Designing a nanobody against a bacterial MalT-like TPR region domain-containing protein

This site on a bacterial MalT-like TPR region domain-containing protein poses a problem of mixed chemistry. Its largely helical surface sets charged and polar groups among aromatic and aliphatic ones, so a binder has to cover the greasy parts while replacing the hydrogen bonds that the polar parts make to water.

Target sequence: MGLLDVALDRLTLGRAYLQQGNFSEASQWLNQAVNDLYKEGSQDDLPRGLLARAALLRDIRNPNRDFARARQDLQEVYDIAEPSGMRLHLTDYHLEMARLLLAEREDSVGSFSGNGMHTIQEHAAQAAKLIEETGYKRRLPELQELQHKISAIAANDTGLNTQC

Starting nanobody: QVQLAETGGGLVQPGGARTLSCAASESLKSMSVMGWYRQAPGKPRELVAEIGRFGKILYGDSLKGRFTISRDNAANTVNLQMNNLAPEDTALYYCNAETMTIAGFENYWGQGTQVTVSS

The predicted pose of the binder on its target:
């Protein structure tokens, strides 16, 4: 079994544990998967590992959540995917950036930017544009859920009249 | 530290036009949002226009249609084209930039440039 196959198996396990809310096991497997993807050197697959680890690190329920490290992983996804035109990875990047910023807003006490909603809305709009252009309809339910969360926040913010 | 320098202010006739420019000390690609705010004497500071890293624009409610914001990556500037100026547009215009760092968002402000629309 090659290093890439091992990395992808570990990624699958880590994502399954994350979906179950088992953050300890998810962290173990996702860190190993990302390390193996670095060693293997695949630019096509490394973003998958980084995206999954960012989702772990931004999960509000995770006692070891780390928004700064999630942001570092997502920046690396962008740096790989944007110059290479990897539009499916860019779609997932924008979705996870919006989720990270929403989680950061939810977890923050007074430190989140007042203009952070513009940034969240922009990432959602970029994801929507990319889904339409590429036909990546598998992500439509996730986009719609994100859009509903953004709309709910806008409805709760009294006196702020912003365009979405 | 991001430093912002506004230019383009001054005295203008009613109905006139003016372009404000904001030069940033760091690449615009590192800014999550950049924009223009204004403050007239005795009034709170208000949003004029802002533009996101990927081009999403938001205008202040009363300014839509007369003002246009754009980014110029080659010049490393954010520009505000103001048309059909009226005396009520008289204000100190501020450039604002928001960066997203590892530690979170940080905001930077320029010192402002005065636009005065003569009666």
């Amino acid at each position: 079994m090659g290093l890439l196959d091992v990395a992808l198996d570990r990624l699958t396990l880590g994502r399954a544990y994350l979906q179950q809310g088992n953050f300890s096991e998810a962290s173990q497997w996702l860190n190993q998967a990302v390390n193996d993807l670095y060693k293997e050197g695949s630019q096509d697959d490394l973003p998958r590992g980084l995206l999954a680890r960012a989702a772990l690190l931004r999960d509000i329920r995770n006692p070891n959540r780390d928004f700064a490290r999630a942001r570092q992983d997502l920046q690396e996804v962008y740096d790989i995917a944007e110059p290479s035109g990897m539009r499916l990875h860019l779609t997932d990047y924008h979705l996870e950036m919006a989720r990270l910023l929403l989680a950061e807003r939810e977890d923050s006490v007074g430190s989140f930017s007042g203009n952070g909603m513009h940034t969240i809305q922009e990432h959602a709009a970029q994801a929507a544009k990319l889904i339409e252009e590429t036909g990546y309809k598998r992500r439509l339910p996730e986009l719609q859920e994100l859009q509903h969360k953004i709309s709910a926040i806008a409805a709760n913010d009294t006196g702020l009249n912003t365009q979405c | 530290q991001v430093q912002l320098a506004e230019t383009g202010g001054g005295l203008v006739q009613p109905g006139g036009a003016r372009t404000l420019s904001c030069a940033a000390s760091e690449s615009l690609k590192s800014m999550s949002v950049m924009g223009w705010y204004r403050q007239a004497p005795g009034k709170p500071r208000e949003l004029v226009a802002e533009i996101g890293r990927f081009g999403k624009i938001l205008y202040g409610d009363s300014l839509k249609g007369r003002f246009t914001i754009s980014r110029d990556n080659a010049a490393n500037t954010v520009n505000l084209q103001m048309n059909n100026l009226a005396p009520e547009d008289t204000a100190l215009y501020y450039c604002n930039a928001e960066t997203m760092t590892i530690a979170g968002f940080e905001n930077y402000w320029g010192q402002g440039t005065q636009v005065t629309v003569s009666s």

Numbering is sequential along each chain. Everything here is computational: structures and outcomes come from prediction, not from an assay.

At the start, the binder's CDR2 lies against target H118 and E122, with binder F54 reaching target Y78 and H94. CDR3 spans target A68, R71, M97 and L101 and the loop residues F112 and S113.

1. The V33->Q/G55->A changes severely compromise predicted affinity, and the starting design stays. Binder V33 in CDR1 rests against target H118, while the backbone of G55 in CDR2 hydrogen-bonds to target E122. The variant has no reliable bound structure. A longer polar residue at 33 or an added methyl at 55 could disturb this close approach, but the two effects cannot be separated.

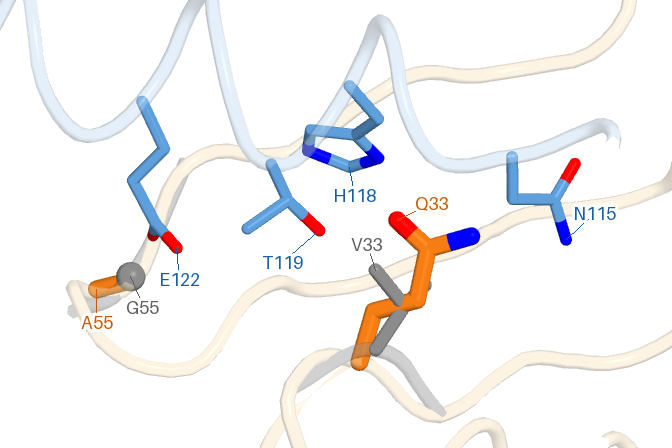
V33->Q/G55->A laid onto the earlier pose near target N115, H118, T119 and E122, with old side chains gray, new ones orange and target residues blue. In every panel, a dashed line is a polar contact in that particular model; a bond that most other predictions lack is treated as absent in the text.

2. Following K56->L/A103->E, predicted binding is enhanced, and both changes are kept. In CDR2, leucine does what lysine did, making backbone hydrogen bonds to target H118 and E122 and lying against both and Q121. It may supply that packing without the cost of partly burying a charge. Binder 103 has no lasting contact in either form, though a contribution cannot be excluded.

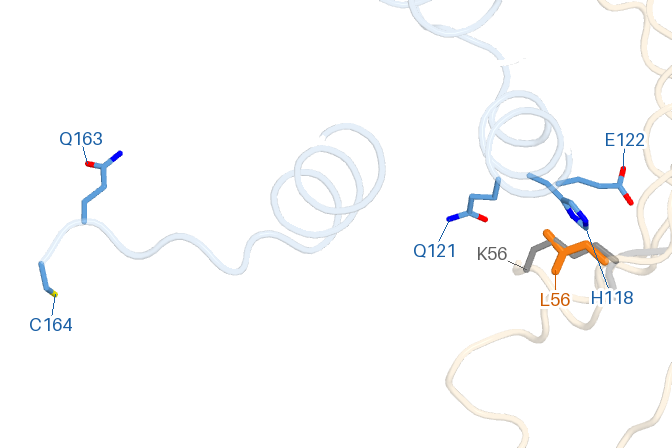
K56->L with target H118, Q121, E122, Q163 and C164.

3. The computed affinity of K29->R/L58->K, set against the best design so far, comes out ahead, and the pair is carried forward. Binder 29 in CDR1 makes no steady contact before or after. At binder 58, a leucine resting on target H118 becomes a lysine that only grazes it. These contacts do not explain the gain.

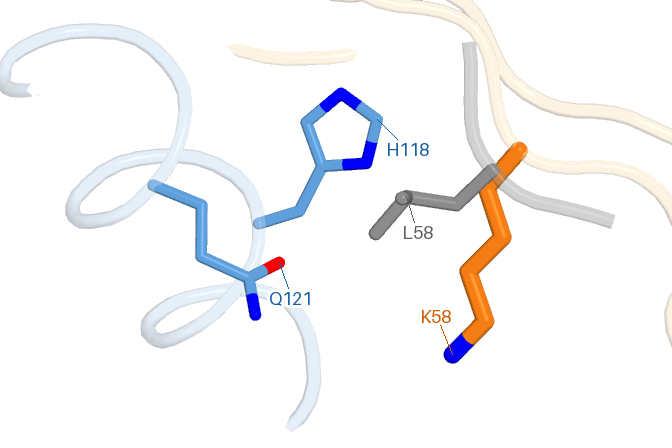
L58->K with target H118 and Q121.

4. M100->L/E106->Q in CDR3 produces tighter predicted binding, giving a new best design so far. Binder M100 lies against target R71, M97 and L101; leucine keeps R71 and L101 and gives up M97. Being less flexible, it may cost less to order on this patch. Binder 106 loses its charge but has no stable target contact either way, and neither change is tested alone.

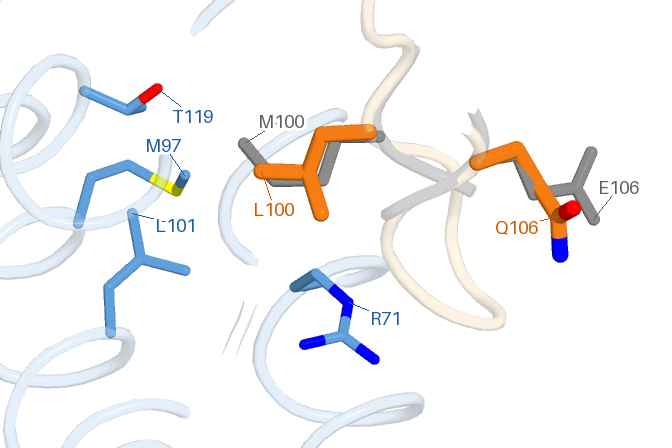
M100->L/E106->Q with target R71, M97, L101 and T119.

5. Relative to the best design so far, E98->L/I102->L is predicted to bind far worse and is dropped. Binder E98 hydrogen-bonds to target S113 and lies against N115, while binder I102 touches target A68 and Q72 and bonds through its backbone to R71. The variant cannot be placed with confidence. Leucine may be unsuited to the polar surroundings of 98, or the altered branching at 102 may matter.

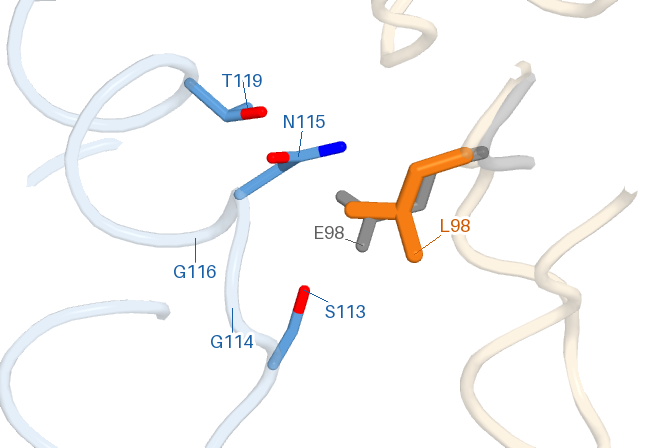
E98->L laid onto the earlier pose, with target S113, G114, N115, G116 and T119.

6. The S30->R/I102->L changes leave predicted affinity about the same and are not adopted. Binder 30 makes no lasting contact as either residue. Binder L102 keeps the backbone bond to target R71, and its packing shifts from A68 and Q72 to R71 and Q72. Since leucine is tolerated here, E98->L becomes the likelier cause of the loss in variant 5.

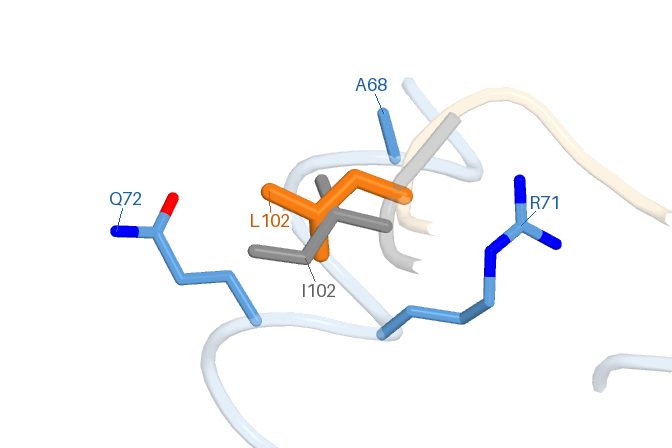
I102->L with target A68, R71 and Q72.

7. Following F54->N/G55->Y, modelled binding is sharply reduced, and the pair is discarded. Binder F54 nestles among target Y78, H94, E122 and Q126, and the backbones of both changed residues bond to E122. No dependable complex emerges for the variant. Asparagine cannot replace the ring's broad surface, and tyrosine adds bulk where there was no side chain, so either could be responsible.

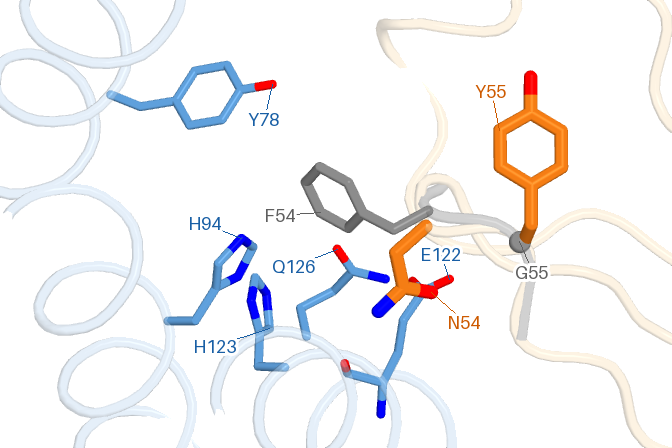
F54->N/G55->Y laid onto the earlier pose, with target Y78, H94, E122, H123 and Q126.

8. The predicted affinity of R53->L/K58->E comes out behind that of the best design so far, which stands. Binder 53 retains its backbone bond to target E122, and binder E58 touches target H118 more fully than lysine did. Lost contacts therefore do not account for the drop. Making CDR2 more negative near the acidic target E122 is one plausible reason.

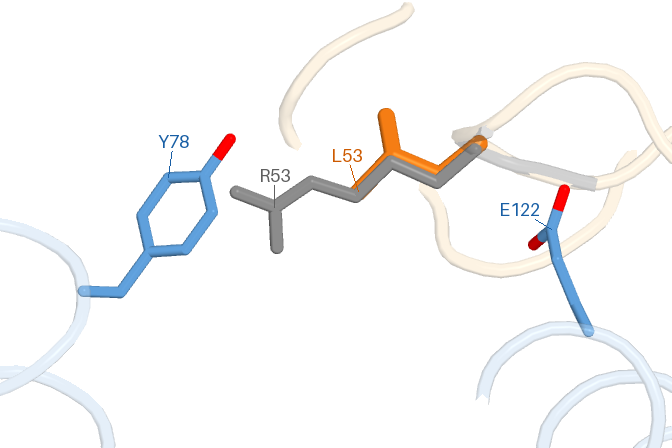
R53->L with target Y78 and E122.

9. S32->P/T101->K produces much looser computed binding and is not kept. Binder S32 only brushes target T119 and E122, whereas proline settles against T119. Binder 101 keeps its backbone bond to target R71, but binder F105 loses contact with target S113. Proline may distort CDR1, or lysine may be repelled by target R71; the pairing leaves this open.

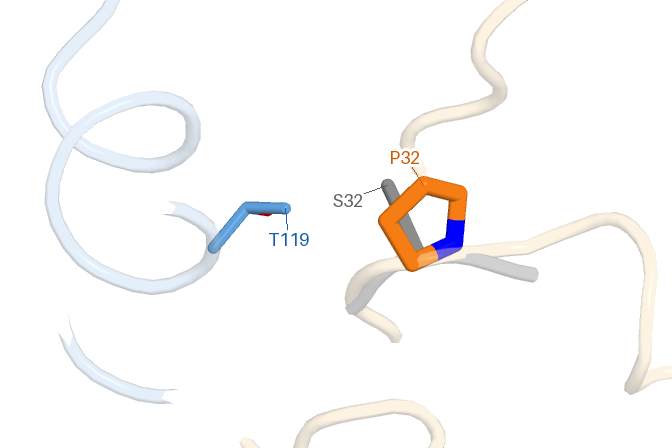
S32->P with target T119.

10. Relative to the best design so far, S32->N/T99->V is expected to bind about the same and is set aside. Binder N32 and F105 gain packing against target T119, while binder 99 still has no steady contact. Binder V33 and E98 lose target N115, and E98 also loses its hydrogen bond to target S113. That bond thus looks replaceable, and its loss alone is unlikely to explain variant 5.

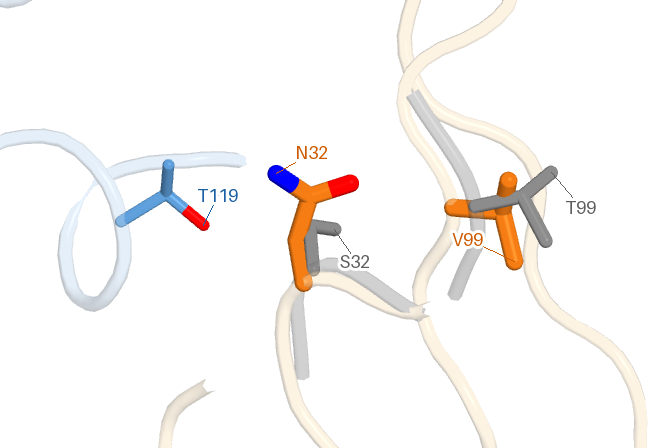
S32->N/T99->V with target T119.

11. The L56->N/I102->Y changes greatly weaken predicted affinity, and neither is retained. The backbone bonds survive at both positions, but packing thins: binder N56 loses it at target H118 and Q121, and binder Y102 at target A68. A new contact between binder F54 and target H123 does not make up the difference. Aliphatic packing at one or both positions seems to matter beyond the hydrogen bonds.

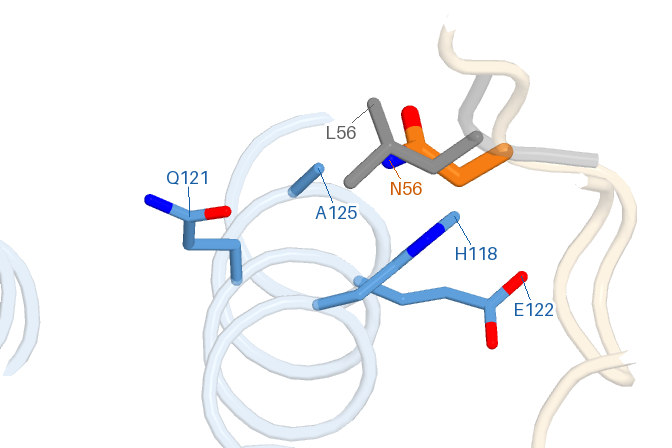
L56->N with target H118, Q121, E122 and A125.

12. Following S32->A/I57->L, modelled binding is essentially unaltered, so the best design so far remains. Binder 32 still skims target T119 and E122, and binder 57 still skims target H118. Elsewhere, binder F105 gains target T119 and binder I102 loses target A68. Both changed positions appear peripheral, and the serine hydroxyl dispensable.

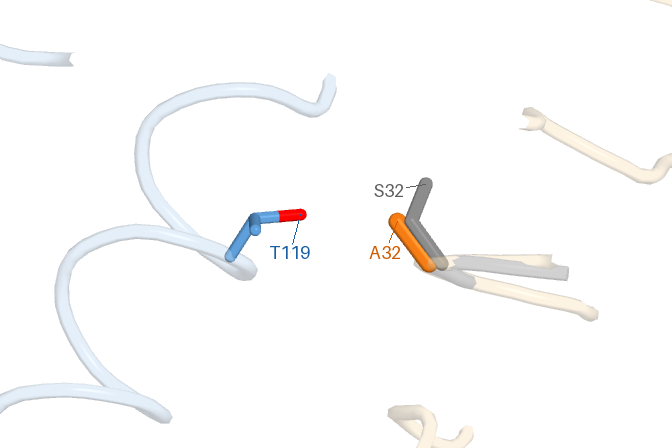
S32->A with target T119.

13. The computed affinity of L100->I/F105->V falls far behind that of the best design so far, and the pair is dropped. Binder F105 covers target L101, F112 and S113, whereas valine scarcely reaches S113. Binder I100 holds target R71 but loses target L101, and binder I102 loses its backbone bond to R71. Both changes withdraw from the same target leucine, suggesting that this hydrophobic patch helps seat CDR3.

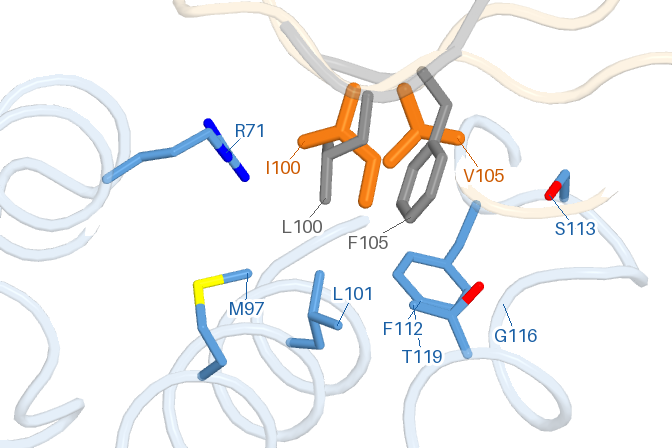
L100->I/F105->V with target R71, M97, L101, F112, S113, G116 and T119.

14. G52->K/G55->Q produces far looser predicted binding and is discarded. The backbones of binder G52 and G55 hydrogen-bond to target H118 and E122, respectively, and the variant yields no trustworthy pose. Side chains here may crowd the helix or disfavor a turn that glycine adopts easily. Every variant replacing G55 loses its pose, although each carries a second change.

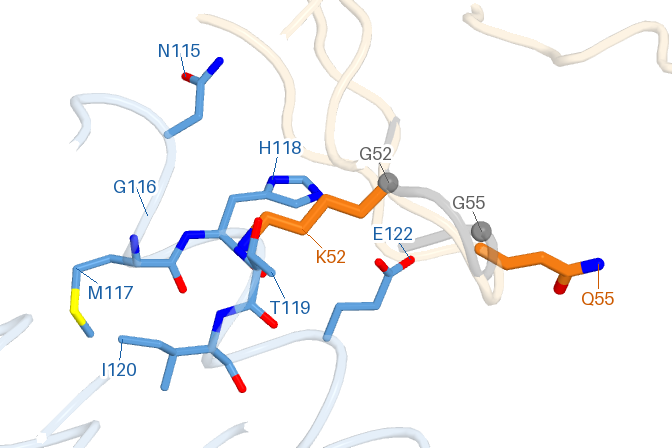
G52->K/G55->Q laid onto the earlier pose, with target N115 through I120 and E122.

15. Relative to the best design so far, F54->A/L56->Y is predicted to bind much worse and is not taken forward. Alanine removes the ring that meets target Y78, H94, E122 and Q126, while tyrosine adds bulk where leucine fits against target H118, Q121 and E122. The variant's placement is uncertain. The shared result with variant 7 points toward the loss of binder F54, without isolating it.

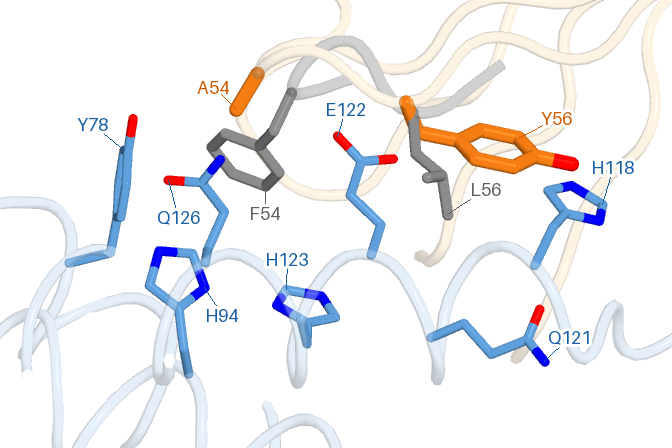
F54->A/L56->Y laid onto the earlier pose, with target Y78, H94, H118, Q121, E122, H123 and Q126.

The best design overall is variant 4, which carries K29->R/K56->L/L58->K/M100->L/A103->E/E106->Q. It has a confidently modelled interface and is predicted to bind far better than the start.

Final sequence: QVQLAETGGGLVQPGGARTLSCAASESLRSMSVMGWYRQAPGKPRELVAEIGRFGLIKYGDSLKGRFTISRDNAANTVNLQMNNLAPEDTALYYCNAETLTIEGFQNYWGQGTQVTVSS

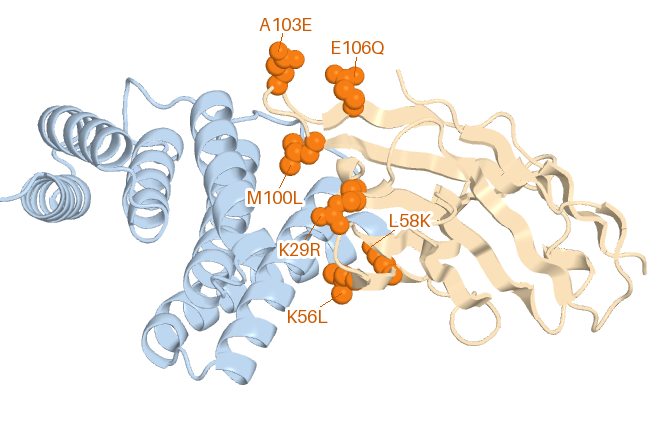
The whole final complex, with the target pale blue, the binder pale orange and side chains that differ from the start as orange spheres.

The predictions favor a binder whose CDR2 backbone lies close along target H118 and E122, with binder V33 and E50 also engaging H118. That loop does best with glycine at 52 and 55, phenylalanine at 54 against target Y78 and H94, and leucine at 56. The basic pair R53 and K58 is preferred to leucine and glutamate.

In CDR3, the predictions favor L100 and F105 together covering target L101, isoleucine or leucine at 102 beside target R71 and Q72, and glutamate over leucine at 98, facing target S113 and N115. Binder positions 30, 32, 57 and 99 accept some substitutions with little predicted effect.

Because the changes come in pairs, the cautions are inferences: avoid filling the CDR2 glycine positions, shrinking F54 or F105, making 56 small and polar while enlarging 102, or combining proline at 32 with lysine at binder 101.